The target is a TonB C-terminal domain-containing protein from Sphingomonas: MLQAVLTFALLASAGKATSAQLISVQLDYPPTALRARSEGVVAFEVKLAKNGKVIGCRVTQTSDHADLDQQTCSQLRKTAQFKPALDLMGKPVSTTYAGRLRWQLPRSAPETVPVTVPQ

The starting antibody Fv, with heavy (HC) and light (LC) chains each numbered sequentially, is: VH: EVQLVQSGAEVKKPGASVKVSCKASGYIFTSYYLHWVRQAPGQGLEWIGGIQPGDGITKYRQKFQGRVTMTADTSTSTVYMELSSLRSEDTAVYYCARLVPWADDDNYDDDKDVWGQGTLVTVSS VL: DVQVTQSPSSLSASVGDRVTITCRSSQSPPPYNGNYYLSWYLHKPGKAPQLLIYEASTRASGVPDRFSGSGSGTDFTLTISSLQPEDFATYYCMQDRYNLLTFGQGTKVEIK

Structure prediction before any mutation:
Amino acid sequence: MLQAVLTFALLASAGKATSAQLISVQLDYPPTALRARSEGVVAFEVKLAKNGKVIGCRVTQTSDHADLDQQTCSQLRKTAQFKPALDLMGKPVSTTYAGRLRWQLPRSAPETVPVTVPQ
Amino acid sequence: EVQLVQSGAEVKKPGASVKVSCKASGYIFTSYYLHWVRQAPGQGLEWIGGIQPGDGITKYRQKFQGRVTMTADTSTSTVYMELSSLRSEDTAVYYCARLVPWADDDNYDDDKDVWGQGTLVTVSS
Amino acid sequence: DVQVTQSPSSLSASVGDRVTITCRSSQSPPPYNGNYYLSWYLHKPGKAPQLLIYEASTRASGVPDRFSGSGSGTDFTLTISSLQPEDFATYYCMQDRYNLLTFGQGTKVEIK
Repeated sequence: MLQAVLTFALLASAGKATSAQLISVQLDYPPTALRARSEGVVAFEVKLAKNGKVIGCRVTQTSDHADLDQQTCSQLRKTAQFKPALDLMGKPVSTTYAGRLRWQLPRSAPETVPVTVPQ
Repeated sequence: EVQLVQSGAEVKKPGASVKVSCKASGYIFTSYYLHWVRQAPGQGLEWIGGIQPGDGITKYRQKFQGRVTMTADTSTSTVYMELSSLRSEDTAVYYCARLVPWADDDNYDDDKDVWGQGTLVTVSS
Repeated sequence: DVQVTQSPSSLSASVGDRVTITCRSSQSPPPYNGNYYLSWYLHKPGKAPQLLIYEASTRASGVPDRFSGSGSGTDFTLTISSLQPEDFATYYCMQDRYNLLTFGQGTKVEIK
């Protein structure tokens, strides 16, 4: 009787469903946008596999710069690392993730802006 | 297993407001836009707007701008659509929907539209 | 706002007929990836709309092969190769542009 009550209490405190989390993404400024000094925010949706891999991407709000929009999905597909979404039982599930990326040029030093080459 | 369950039918007078709820289950609520679409008698489908519950961003069709407000409650996985200054032309069945308007790899099994059962709103003088 | 126009508004057909419905949008898809976010829906009274085609030409899961979509830019077509009794319904195209959705006015397909 006492063990059954404790087991039920532990099951009642089992985990909650969790959203996917963006851990990291590499943002290499597109050369055309860098030369034009384009800046902006791109809203996006990605589709994530159960392992957190990006298997689809689209822009949902333009930065008003097509090269920044295109680079956003290119970088997300190639370099993004996500924690998977989990169901109520803690199992990984495929899902969609909505987010925003800000493309912003350095505000100091007149040196050449570094461009990180995607791997 | 993915379900959208809407609140019941409403009868309203012109000039009033209506608030329709849509409770989501079976998926990660904050990861998808939810859209509201209506159909008036004898008319076609009309998009009203949508909300992303994760960040609260809303987009509304221009003709509803200023009359519609969409909100989300992540603790109950429920979206609300409030339409104010009701007119007889607002008499319609209102649907909430999780729409998937783009392809993915063949391993993505949540690419189905999910529609609520519809909520009849009647506006009569 | 984007405007989406279907043609025809209605048509009469017999079982076995080939049916073609066209959809024209006032704006092309966003330039960033070239994908067309245009969908086709089937709708019957008292039921929720049913997705048939998405991204202009991709058939939704469980949709019969007789349904096909084509087109690019601003002009799109739904084809039903051999009309079946269950296909008498109203059909809508819908464009998704930056999560702003626009339905066409609909095409009612009626039994002849």

All structures and effects on binding are computational predictions, not measurements.

With HC Trp102→Met in place, the binder is predicted to roughly match the starting design, which remains the reference. In CDR-H3, the tryptophan lies against two target strands, Glu45 to Lys47 and Gly56 to Arg58. The methionine mutant docks differently and meets target Arg77 instead, so the tie does not show that methionine can fill the same site.

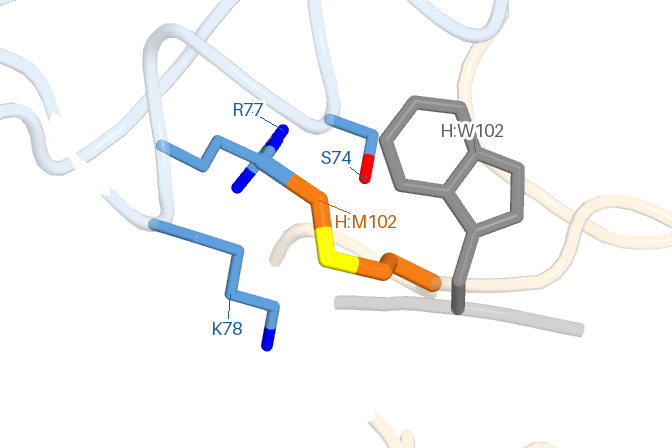
HC Trp102→Met near target Ser74, Arg77 and Lys78 (blue), with the old side chain gray, the new one orange and the earlier binder superposed on the new pose. In every panel, a dashed line is a polar contact in that particular model; the discussion ignores those that don't recur across predictions.

Per the model, HC Ala103→Glu/Asp105→Trp probably lowers affinity sharply. In the reference CDR-H3, the alanine grazes target Lys47 and the aspartate rests on target Ile55. The mutant cannot be placed reliably, so contacts offer no explanation, and neither substitution can be blamed alone. Both are dropped.

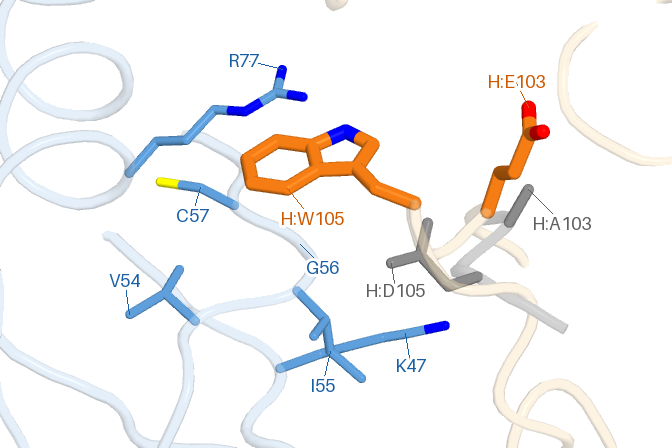
HC Ala103→Glu/Asp105→Trp with target Lys47, Ile55 and Arg77.

After HC Asp104→Pro, the binder is expected to hold the target more tightly than the reference does. The aspartate contacts target Lys47, while the proline also reaches Ile55. HC Trp102 gains a hydrogen bond to target Glu45, and HC Ser31 loses one to target Thr95. Proline restricts the backbone and may steady CDR-H3 in a useful conformation. This mutant becomes the reference.

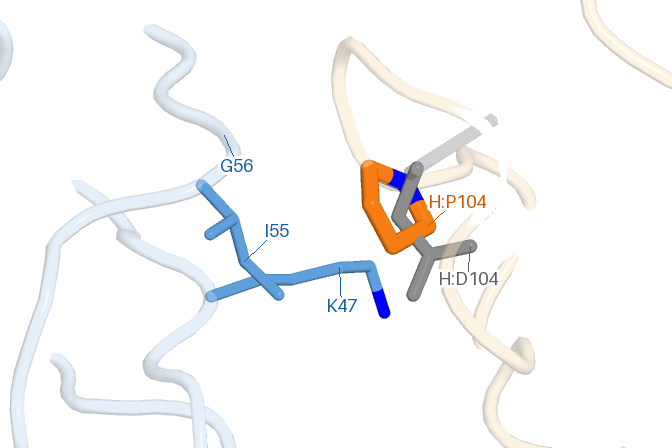
HC Asp104→Pro beside target Lys47, Ile55 and Gly56.

The computed verdict on HC Pro101→Leu is improved binding. This CDR-H3 proline only brushes target Arg58, whereas leucine packs against it, plausibly because a longer nonpolar side chain can reach the arginine's aliphatic stem. Although HC Tyr32 loses a hydrogen bond to the backbone of target Thr96, the leucine is carried forward.

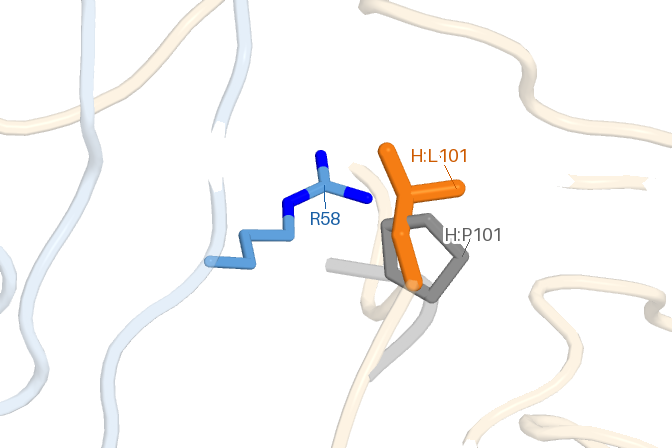
HC Pro101→Leu beside target Arg58.

With HC Tyr108→Asp, the binder is predicted to underperform the reference. The CDR-H3 tyrosine has no persistent contact here, while aspartate touches target Lys50 and hydrogen-bonds to Ser94. Other contacts appear nearby, but HC Trp102 loses its bond to target Glu45, HC Pro104 leaves target Lys47, and HC Ile28 leaves target Ser19. These losses may outweigh the gains, and tyrosine stays.

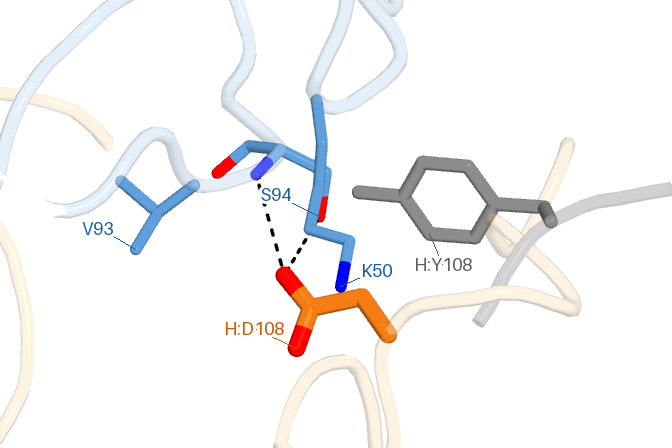
HC Tyr108→Asp near target Lys50, Val93 and Ser94, with the earlier binder superposed on the new pose.

According to the model, LC Asn99→Gly probably lowers affinity. The CDR-L3 asparagine hydrogen-bonds to target Arg58 and sits against Thr60. Glycine, lacking a side chain, keeps only a marginal contact with that threonine. The lost bond and packing likely account for the decline, and asparagine is retained.

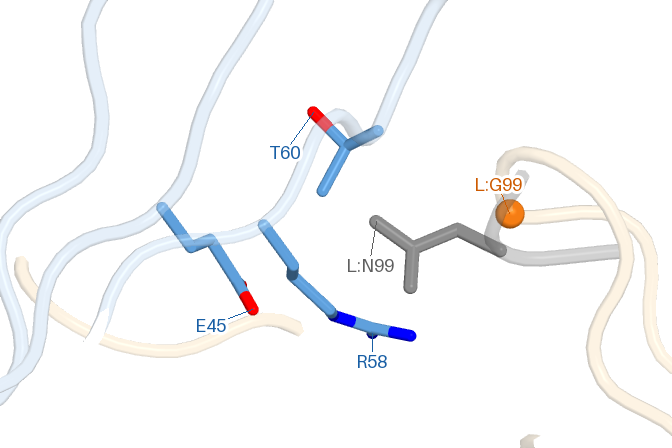
LC Asn99→Gly with target Glu45, Arg58 and Thr60.

After HC Gln52→Tyr, the modelled grip on the target is tighter than that of the reference. Both CDR-H2 residues lie against target Ala98, but tyrosine also hydrogen-bonds to its backbone. A rigid ring bearing a hydroxyl seems to suit this strand, offering packing and a polar partner together. LC Tyr32 loses contact with target Cys73. The mutant becomes the reference.

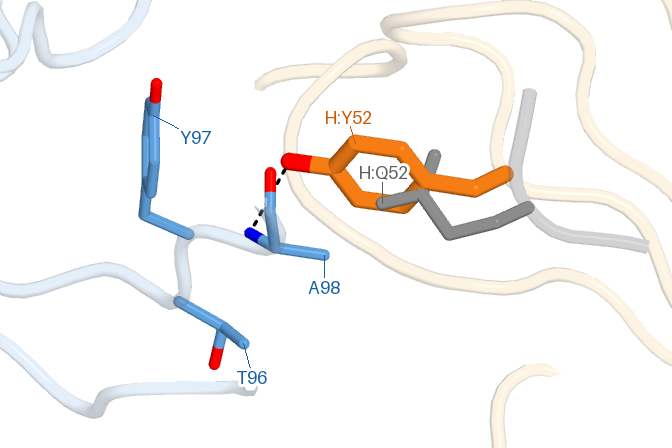
HC Gln52→Tyr alongside target Thr96, Tyr97 and Ala98.

For HC Trp102→Val, the predicted verdict is much weaker binding. Tryptophan spans both target strands and hydrogen-bonds to Glu45. Valine makes a backbone hydrogen bond to target Lys47, but its packing shrinks to Gly56 and Arg58. A short, branched side chain apparently cannot cover this surface, and the substitution is discarded.

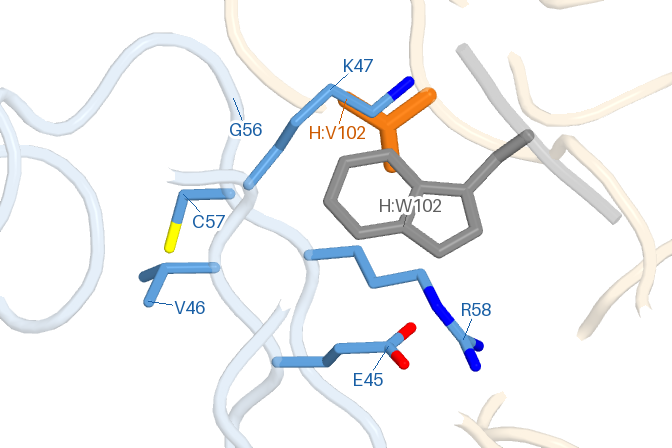
HC Trp102→Val with target Glu45 to Lys47 and Gly56 to Arg58.

With HC Trp102→Phe in place, the binder is computed to be about level with the reference. Phenylalanine covers the same target residues, giving up the hydrogen bond to Glu45 while its backbone bonds to Lys47. HC Tyr33 and HC Leu101 gain packing, but HC Asp109 and HC Asp111 lose salt bridges to target Lys47. In this pose, aromatic coverage seems to matter more than the indole's hydrogen bond. The reference is unchanged.

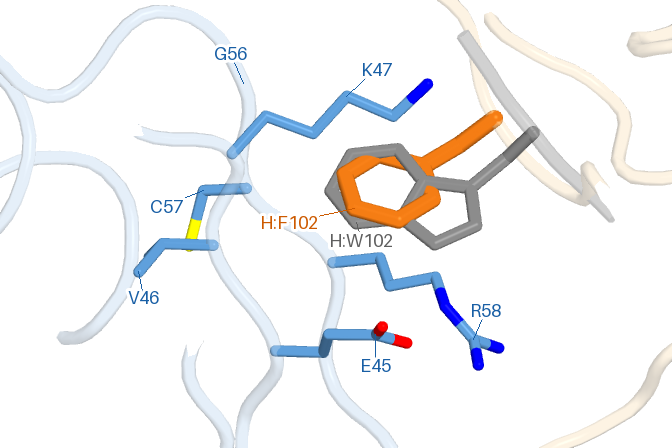
HC Trp102→Phe with target Glu45 to Lys47 and Gly56 to Arg58.

Per the model, HC Tyr108→Gly probably leaves affinity much as it is. In the current reference the tyrosine rests on target Ala49 and Ile55. Glycine makes no lasting contact, while LC Tyr32 regains target Cys73. The ring therefore appears dispensable, suggesting that the earlier penalty came from introducing aspartate. Glycine is not adopted.

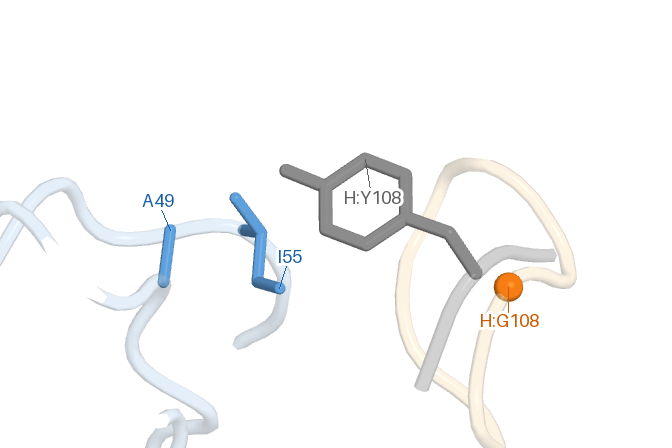
HC Tyr108→Gly near target Ala49 and Ile55.

After the double reversion HC Tyr52→Gln/Pro104→Asp, the binder is expected to hold the target more loosely than the reference does. Glutamine still touches target Ala98 but forfeits the bond to its backbone. Aspartate contacts target Lys47 and Ile55 just as proline does, so any advantage of proline is more plausibly conformational. HC Asp111 also loses its salt bridge to target Lys47. The cost cannot be divided between the substitutions, and neither is kept.

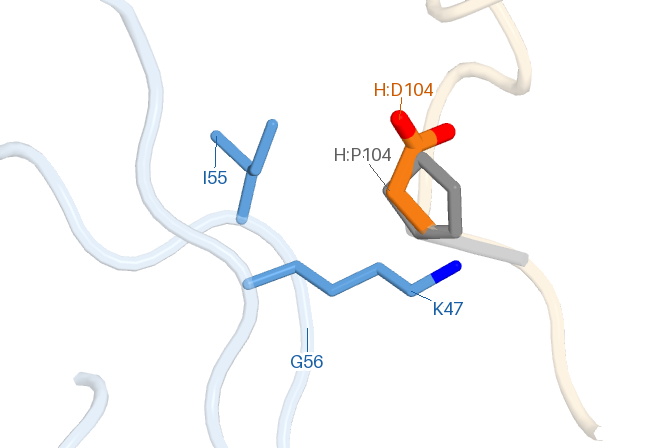
HC Pro104→Asp beside target Lys47, Ile55 and Gly56.

The computed verdict on HC Thr30→Asn is essentially steady binding. The CDR-H1 threonine only skims target Ser19, and asparagine finds no stable partner. Little seems to be at stake at this peripheral position, and threonine remains.

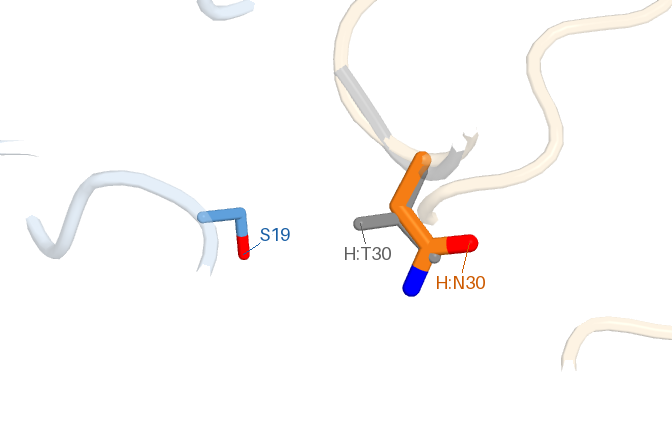
HC Thr30→Asn near target Ser19.

With HC Trp102→Pro/Pro104→Asp, the binder is predicted to fall far short of the reference. The tryptophan's broad packing gives way to glancing contacts with target Lys47, Ile55 and Gly56. The new aspartate forms a salt bridge with target Arg77 and takes over a backbone hydrogen bond to target Ile55 from HC Asp105. Losing the aromatic ring is a likely cause, although moving a proline may also reshape the loop, and the effects are not separated. The pair is rejected.

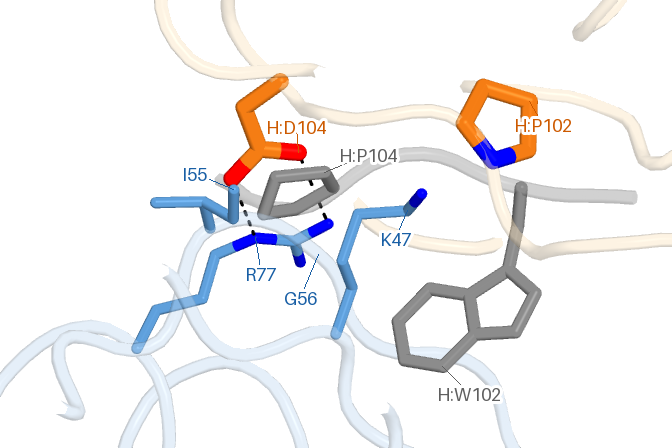
HC Trp102→Pro/Pro104→Asp near target Lys47, Ile55, Gly56 and Arg77, with the earlier binder superposed on the new pose.

According to the model, HC Trp102→Phe/LC Arg97→Tyr probably boosts affinity. Phenylalanine again covers both target strands and bonds to Lys47 through its backbone. HC Tyr33 and HC Leu101 again gain packing, while HC Lys59 loses its hydrogen bond to target Thr60. Because phenylalanine alone is neutral, the gain appears to need the CDR-L3 tyrosine, by itself or in combination. Neither residue at LC position 97 touches the target consistently, so direct contacts do not explain its effect. Both substitutions are kept.

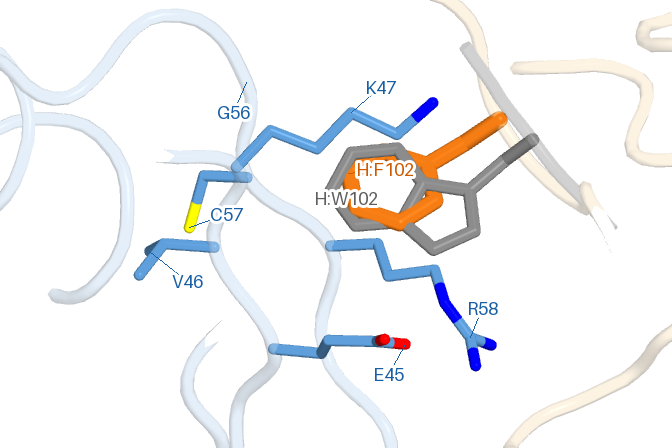
HC Trp102→Phe in the double mutant, with target Glu45 to Lys47 and Gly56 to Arg58.

The best design overall, predicted to bind far better than the start, carries HC Gln52→Tyr/Pro101→Leu/Trp102→Phe/Asp104→Pro and LC Arg97→Tyr: VH: EVQLVQSGAEVKKPGASVKVSCKASGYIFTSYYLHWVRQAPGQGLEWIGGIYPGDGITKYRQKFQGRVTMTADTSTSTVYMELSSLRSEDTAVYYCARLVLFAPDDNYDDDKDVWGQGTLVTVSS VL: DVQVTQSPSSLSASVGDRVTITCRSSQSPPPYNGNYYLSWYLHKPGKAPQLLIYEASTRASGVPDRFSGSGSGTDFTLTISSLQPEDFATYYCMQDYYNLLTFGQGTKVEIK

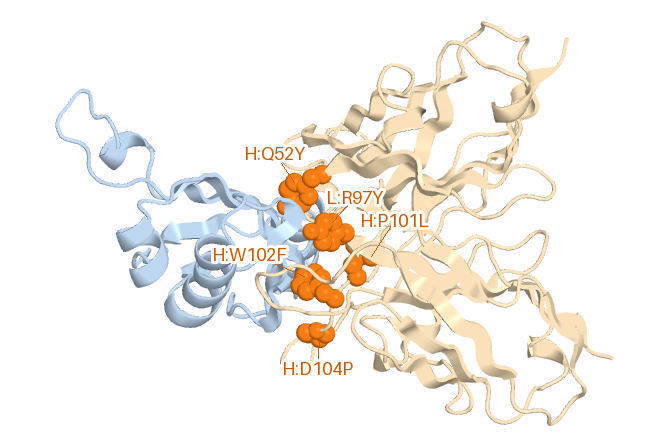
The final complex, with the target pale blue, the binder pale orange and the substituted side chains as orange spheres.

The predictions favor a binder centered on the target strands bearing Glu45 to Lys47 and Gly56 to Arg58, covered by an aromatic ring at HC position 102. Around it, they prefer nonpolar HC Leu101 and conformationally restricted HC Pro104. Target Arg58 is met by that leucine, a salt bridge from LC Asp96 and a hydrogen bond from LC Asn99. Tyrosine is favored at HC position 52, where it bonds to the backbone of target Ala98, and, for unclear reasons, at LC position 97 when paired with HC Phe102. LC Tyr32 and LC Tyr98 pack around target Val59, and CDR-H3 aspartates pair with target Lys47, Lys50 and Arg77, although no mutant tests these contacts individually.

The predictions disfavor valine at HC position 102, aspartate at HC position 108 and glycine at LC position 99, as well as the pairs HC Ala103→Glu/Asp105→Trp and HC Trp102→Pro/Pro104→Asp. New polar contacts at the margin appear to be worth little when they disturb the central packing.